Nanobody mutations at the surface of LolD

A phenylalanine on a loop of the target, the lipoprotein-releasing system ATP-binding protein LolD, lies against aromatic side chains of the starting nanobody's framework. All structures here are modeled, and every effect on binding is a computed estimate, untested by experiment.

Target sequence: MSNPTPIVANSLCFSFGNGELQKQILFDICFSVEAGEIVFLTGPSGSGKTTLLTLIGGLRQVQEGELTVLEHSLHQATESELVSLRKQIGFIFQQHNLLPFLTAAQNVELMLEMQGLVSSNEIVSRSAEALAAVGLSDRMRHEPSGLSGGQRQRVAIARALVGNPSLILADEPTAALDSKSGRSIVDLLKKLARERGVPILMVTHDSRVLDIAERIIEMEDGRIKDSSALSKASE

Starting binder sequence: EVQLVESGGGLVQPGRSLTLSCAASGFTFTLYAMGWYRQAPGKQRELVAAILDEGTLYADSVKGRFTISRDNAKNSIYLQMNSLRPEDTALYYCAAQGDYQTNDAYWGQGTQVTVSS

Predicted starting complex, target first:
């Protein structure tokens, strides 16, 4: 048997709010991401890209439809199941979301502490190796405020990869970076993920890096624009 | 609205213990990294302890003396502070970060801990 598809969404819908304040954000989303695949999710601001990414990452509860991520069925998933899923996912955010008074090393170490799989000595050594891989051996004791934007995103990549994830989710990882730094960050992420065979789903509209994707999925107004892709994702 | 409300501060003698509490509301508690930070007069705010799911980290100056814990049912974190020293005197803040789209940490108002004979 081939390995399970890392991400499968069938007729996925999502709304914020309740009652009269309810606003539907996602409408009948159908798509998949294959093992080892690099997929970019594009579209205008407000198209639902980030909402979709947060559902896939187990950061928001699935309300309606089917969503399977790393063999976890997320419809009506318990918080315990979502925690288990998040341990398998590397997250990279536009604002890096590093904890502000932790050093670069501590931000990376906390991810391994969360997983609970390795000893304290191994946590320290693996975190140092992850920071070395992103070119930050000499910045390990710096807090985020003492790092450039590109350096902060390199710490976020190290944090995302240190736990040997089965899936990488990235949300606008280059949006706050200049052209050269942005390309360097995505090239580095691609290189490190490819070495481990890890699929990537990236939300971006940065034209400077679109050629890196193996597949591009466009969204608008909470929908995927290519209806042929929708029909194929469910089969 | 996001609210973080610290309690449990006070005046204590060196060597004694104190427990701080932080009650949180206005966000999905289990998705946030939480922490205790402190600021002594004239000093920069510094990490005391952080917790994300089951993972914990401590500042070197408090390792072995302080313990952070989390109660998801009560949307609360705690800081058990043992063997208190005068240098632990500070305003202690609860902080939360981890909303996927937020750029900033949320901070409480702080609770004063004073360690003095």
């Amino acid at each position: 048997m081939s390995n399970p598809t890392p991400i499968v969404a069938n007729s996925l819908c999502f709304s914020f709010g309740n009652g009269e304040l309810q606003k539907q954000i996602l409408f009948d989303i159908c798509f998949s991401v294959e093992a080892g695949e690099i997929v970019f999710l594009t579209g205008p601001s407000g198209s639902g890209k980030t909402t979709l990414l947060t559902l896939i990452g187990g950061l928001r509860q699935v309300q309606e439809g089917e969503l399977t991520v790393l063999e976890h069925s997320l419809h009506q998933a318990t918080e315990s199941e979502l925690v288990s899923l998040r341990k398998q996912i590397g997250f990279i955010f536009q604002q890096h979301n590093l904890l502000p008074f932790l050093t670069a090393a501590q931000n990376v170490e906390l991810m391994l502490e969360m997983q609970g799989l390795v000893s304290s000595n191994e946590i320290v050594s693996r975190s140092a190796e992850a920071l070395a891989a992103v070119g930050l051996s000499d910045r390990m004791r710096h807090e985020p405020s003492g790092l450039s934007g590109g350096q902060r995103q390199r710490v976020a990549i190290a944090r995302a990869l240190v736990g040997n994830p089965s899936l990488i989710l990235a949300d606008e990882p280059t949006a706050a970076l200049d052209s050269k730094s942005g390309r360097s960050i995505v090239d580095l992420l691609k290189k490190l993920a490819r070495e481990r065979g890890v699929p990537i789903l990236m939300v971006t509209h940065d034209s400077r890096v679109l050629d890196i994707a193996e597949r591009i999925i466009e969204m608008e107004d909470g929908r995927i624009k290519d209806s042929s892709a929708l029909s194929k994702a469910s089969e | 609205e996001v609210q973080l409300v610290e309690s449990g501060g006070g005046l204590v003698q060196p060597g004694r213990s104190l427990t701080l509490s932080c009650a949180a509301s206005g966000f999905t508690f289990t998705l946030y990294a939480m922490g205790w930070y402190r600021q002594a007069p004239g000093k920069q705010r510094e990490l005391v302890a952080a917790i994300l799911d089951e993972g914990t980290l401590y500042a070197d100056s408090v390792k072995g003396r302080f313990t952070i814990s989390r109660d998801n049912a009560k949307n609360s974190i705690y800081l058990q502070m043992n063997s208190l020293r005068p240098e632990d005197t500070a305003l202690y803040y609860c902080a939360a970060q981890g909303d996927y789209q937020t750029n900033d940490a949320y901070w409480g108002q702080g609770t004063q801990v004073t360690v003095s004979s």

Numbering runs sequentially along each chain, not by an antibody scheme. Mutations are always in the binder, and each mutant is built on the incumbent, the best design so far.

1. Problem: How does E54A stack up against the incumbent on predicted binding? Solution: Roughly level, so the starting design stays. In the binder's CDR2 loop, Glu54 forms a salt bridge with target Lys87, whereas alanine only grazes target Met114. The bridge seems to contribute little, perhaps because pairing charges costs them their favorable contact with water.

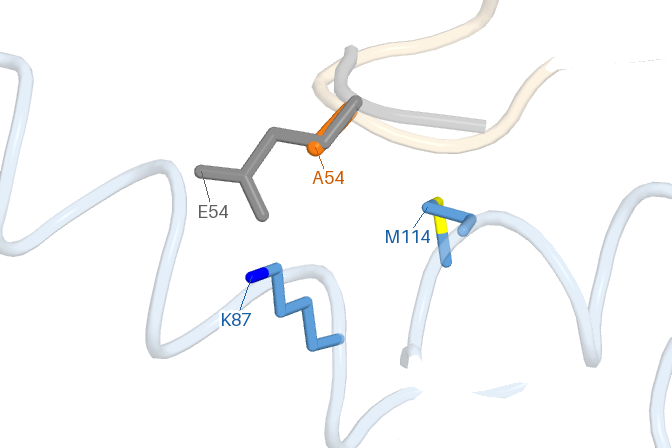
E54A is shown with target Lys87 and Met114, the old side chain gray, the new one orange and target residues blue. In every panel, a dashed line is a polar contact in that particular model; some don't hold up in repeat predictions, and the text doesn't count them.

2. Problem: Does N103D make the modeled association less stable? Solution: No, it is predicted to become more stable, and N103D is carried forward. In CDR3, Asp103 keeps asparagine's contact with target Gln95 and adds a hydrogen bond to the backbone of target Asn97. A carboxylate is a strong acceptor, which may outweigh two costs at target Glu79: a lost hydrogen bond from binder Thr30 and the approach of like-charged binder Asp53.

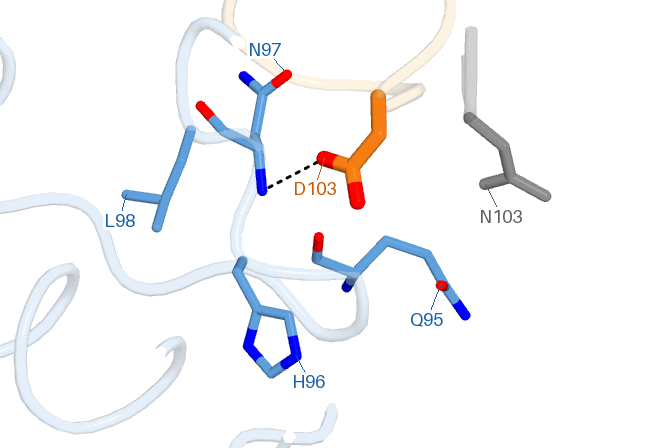
N103D is shown with target Gln95, His96, Asn97 and Leu98.

3. Problem: True or false: G98R+A105G changes predicted binding very little. Solution: False; it deteriorates sharply. In the incumbent's CDR3, Gly98 and Ala105 only brush target Asn97 and Pro100, respectively. The mutant cannot be placed reliably, so contacts offer no explanation. Arginine might crowd the loop, or the new glycine might loosen it.

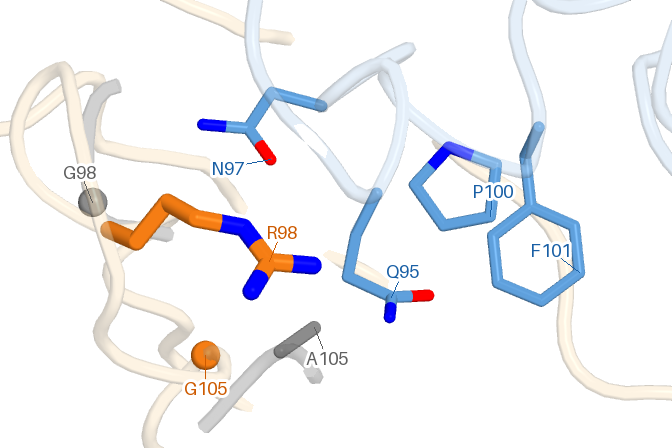
G98R+A105G is shown with target Gln95, Asn97, Pro100 and Phe101.

4. Problem: Where does E54T stand against the incumbent on predicted binding? Solution: Behind it. Binder Glu54 now has only glancing contact with target Lys87 and Glu113. Threonine hydrogen-bonds to the backbone of target Met114, and binder Asp53 no longer sits close to target Glu79. These apparently helpful changes do not explain the loss. Since alanine is tolerated, threonine's branched shape may suit this turn poorly.

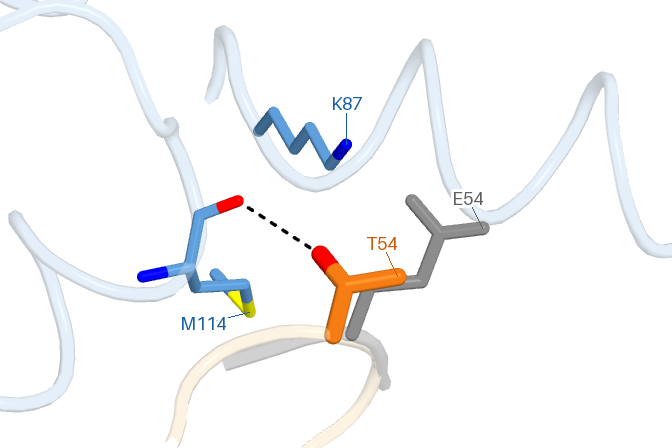
E54T is shown with target Lys87 and Met114.

5. Problem: Does L31W destabilize the modeled complex? Solution: No, predicted stability rises, and this mutant becomes the incumbent. In CDR1, Leu31 touches target Leu59, while tryptophan also reaches target Arg86, Phe93, Met111 and Met114. Its broad ring plausibly covers more of this largely nonpolar patch. Next door, binder Thr30 gains a hydrogen bond to the backbone of target Leu59.

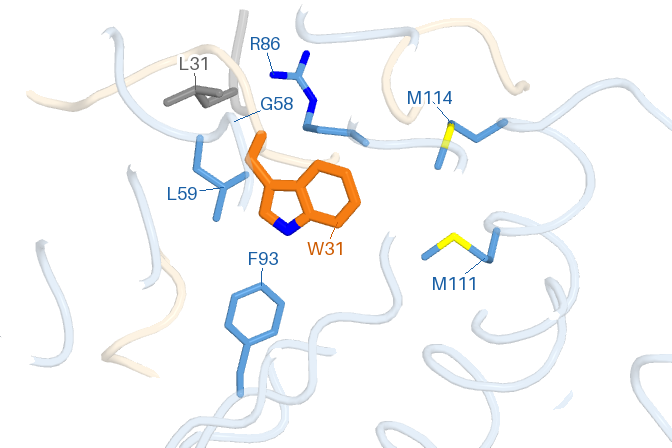
L31W is shown with target Leu59, Arg86, Phe93, Met111 and Met114.

6. Problem: True or false: T102S+D103Y leaves predicted binding nearly unchanged. Solution: False; it becomes far weaker. CDR3 position 102 stays at the fringe of the interface, while Tyr103 lies against target Gln95 and Asn97 in place of aspartate's contact with target His96. Binder Thr30 and Tyr37 lose hydrogen bonds to the target backbone. A bulky ring may unsettle the fit, but the mutations' effects cannot be separated.

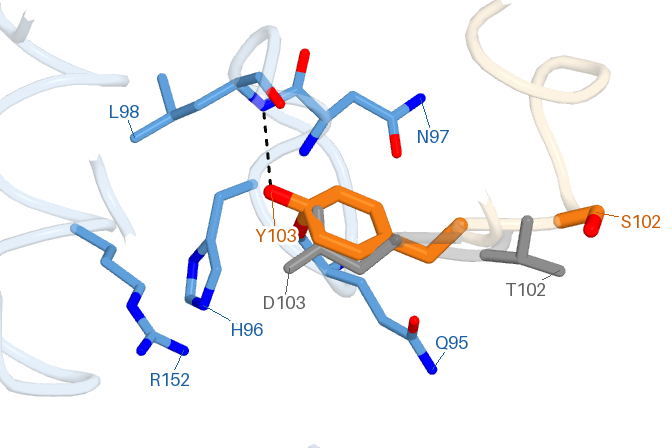
T102S+D103Y is shown with target Gln95, His96, Asn97 and Arg152.

7. Problem: How does Y100M compare with the incumbent on predicted binding? Solution: Far behind it. Tyr100 of CDR3 rests against target Thr50, Thr54 and Phe93. Methionine keeps the latter two and trades target Thr50 for Leu59, while binder Thr30 loses its hydrogen bond to the target backbone. A flexible chain may be a poor substitute for a flat, rigid ring here.

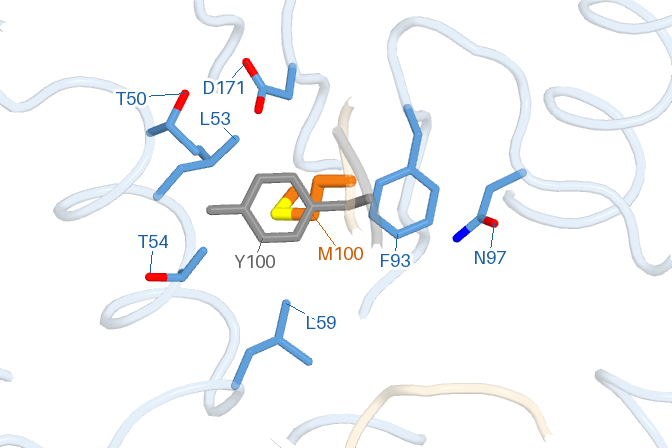
Y100M is shown with target Thr50, Thr54, Leu59 and Phe93.

8. Problem: Does D103N make the modeled association less stable? Solution: Yes, it is predicted to be much less stable. The restored CDR3 asparagine meets target Gln95 instead of His96, and binder Trp31 exchanges target Arg86 for Arg60. As in mutant 2, aspartate outranks its neutral counterpart, suggesting that negative charge helps in this version of the loop.

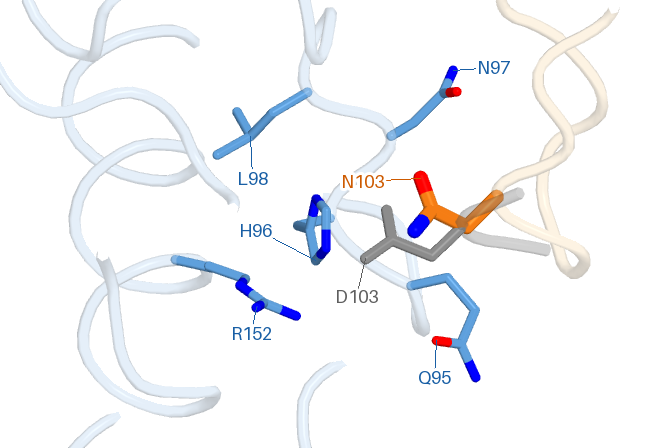
D103N is shown with target Gln95, His96, Asn97 and Arg152.

9. Problem: True or false: D99M+D103N has little effect on predicted binding. Solution: False; it improves, and both mutations are carried forward. In CDR3, Asp99 scarcely reaches target Asn97, whereas Met99 hydrogen-bonds to it through the binder backbone and nestles against target Leu99 and Arg159. Binder Asn103 again meets target Gln95 instead of His96, and the nanobody shifts its seating. Because D103N alone loses heavily, the gain points to D99M, probably through added nonpolar contact.

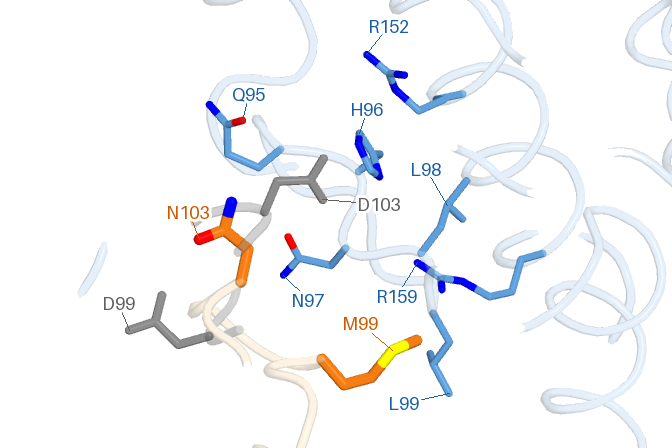
D99M+D103N is shown with target Gln95, Asn97, Leu99 and Arg159.

10. Problem: How does W31Q stack up on predicted binding? Solution: Roughly level with the incumbent, which stays. In the shifted complex, binder Trp31 touches target Leu59 and Arg60 and hydrogen-bonds to that leucine's backbone. Glutamine preserves both interactions with the leucine, and binder Thr30 gains a hydrogen bond to target Glu79, although binder Asp53 loses its salt bridge to target Arg86. The large ring appears dispensable in this arrangement.

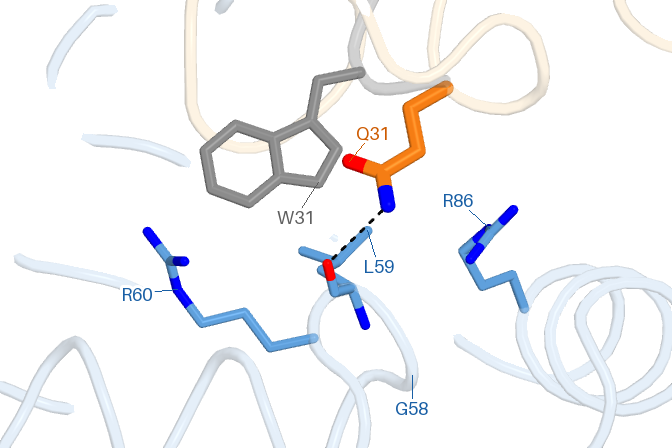
W31Q is shown with target Gly58, Leu59, Arg60 and Arg86.

11. Problem: Does T56V+Y100H destabilize the modeled complex? Solution: Yes, predicted stability falls. CDR2 position 56 merely skims target Leu110 and Glu113 with either side chain. Binder Tyr100 now lies against target Leu59, Arg86 and Phe91; histidine keeps only the leucine, adding a backbone hydrogen bond to target Asn97. The smaller ring is a plausible cause, though neither mutation is tested alone.

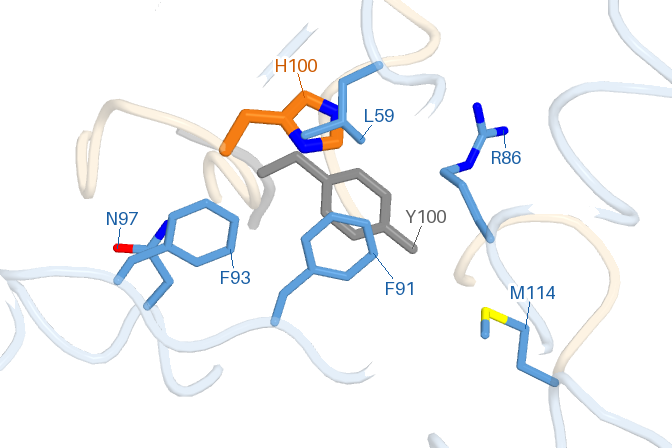
Y100H is shown with target Leu59, Arg86, Phe91 and Asn97.

12. Problem: True or false: Y100K changes predicted binding very little. Solution: False; it deteriorates. Lysine in CDR3 touches target Phe93 and makes a backbone hydrogen bond to target Asn97, but gives up tyrosine's contacts with target Leu59, Arg86 and Phe91. It also brings a positive charge near target Arg60. Lost ring packing and repulsion probably both contribute.

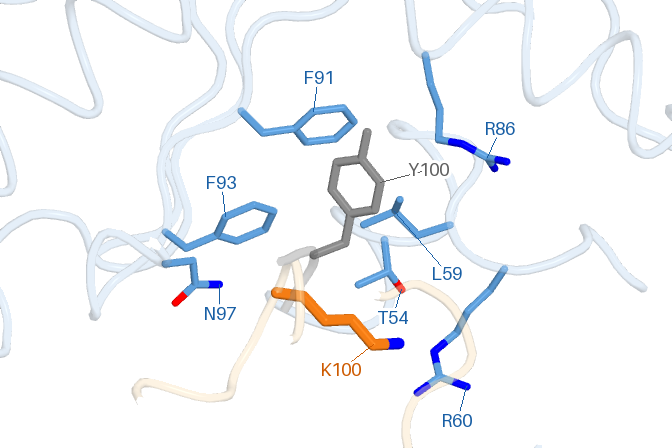
Y100K is shown with target Leu59, Arg60, Phe91, Phe93 and Asn97.

13. Problem: Where does A33S+G55E stand against the incumbent on predicted binding? Solution: Far behind it. Ala33 of CDR1 sits against target Leu99, and Gly55 of CDR2 lightly touches target Leu110, Glu113 and Met114. The mutant has no dependable modeled position, so its contacts are unknown. Serine may be too polar for the leucine, or glutamate may crowd the helix and repel target Glu113.

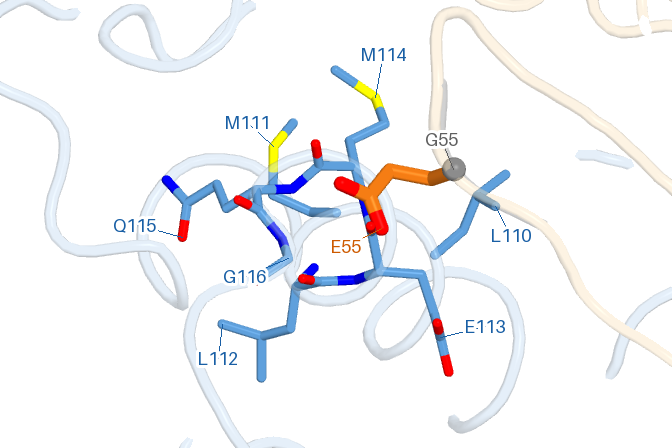
G55E is shown laid onto the earlier design's pose, with target Leu110, Glu113 and Met114.

14. Problem: Does W31L+L57I make the modeled association less stable? Solution: No, it is predicted to become more stable, and both mutations are kept. In CDR2, Ile57 retains leucine's contacts with target Gln106 and Leu110 and adds target Leu102 and Glu109. Binder Leu31 gives up tryptophan's hydrogen bond and touches target Leu59 and Arg86, while binder Thr30 engages target Glu79 and Val83. Isoleucine may fit the helix more closely, but the credit belongs to the pair.

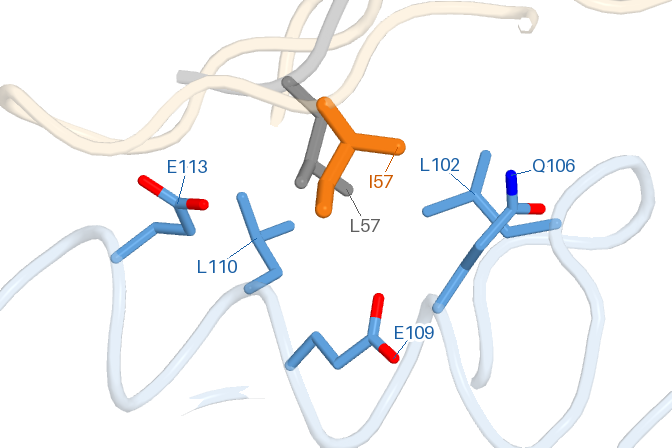
L57I is shown with target Leu102, Gln106, Glu109 and Leu110.

Mutant 14 is the best design overall, with predicted binding far better than the start's. Binder positions 31 and 103 have returned to their starting residues, leaving L57I+D99M as the net change.

Final binder sequence: EVQLVESGGGLVQPGRSLTLSCAASGFTFTLYAMGWYRQAPGKQRELVAAILDEGTIYADSVKGRFTISRDNAKNSIYLQMNSLRPEDTALYYCAAQGMYQTNDAYWGQGTQVTVSS

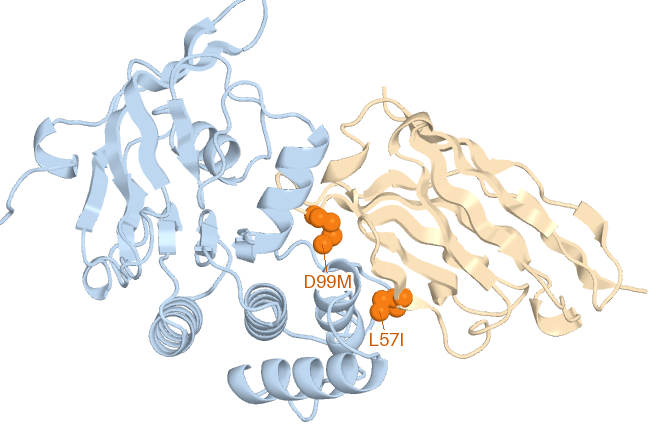
The final complex shows the target in pale blue and the binder in pale orange, with side chains that differ from the start as orange spheres.

The predictions favor a binder that covers the target's nonpolar loop and neighboring helix. Binder Tyr37 and Trp107 meet target Phe101, binder Ala33 and Met99 meet target Leu99, and binder Leu47, Leu52 and Ile57 spread across target Leu102, Leu110 and Met114. At binder position 100, tyrosine is preferred to every replacement tried, ending against target Leu59, Arg86, Phe91 and Phe93.

Other binder preferences depend on context. Position 31 accommodates leucine, tryptophan or glutamine in different settings. Position 103 favors aspartate while Asp99 is present, yet asparagine serves alongside Met99, and position 54 can do without its salt bridge. The models discourage methionine or lysine at 100 and threonine at 54, as well as the pairs G98R+A105G, T102S+D103Y, T56V+Y100H and A33S+G55E.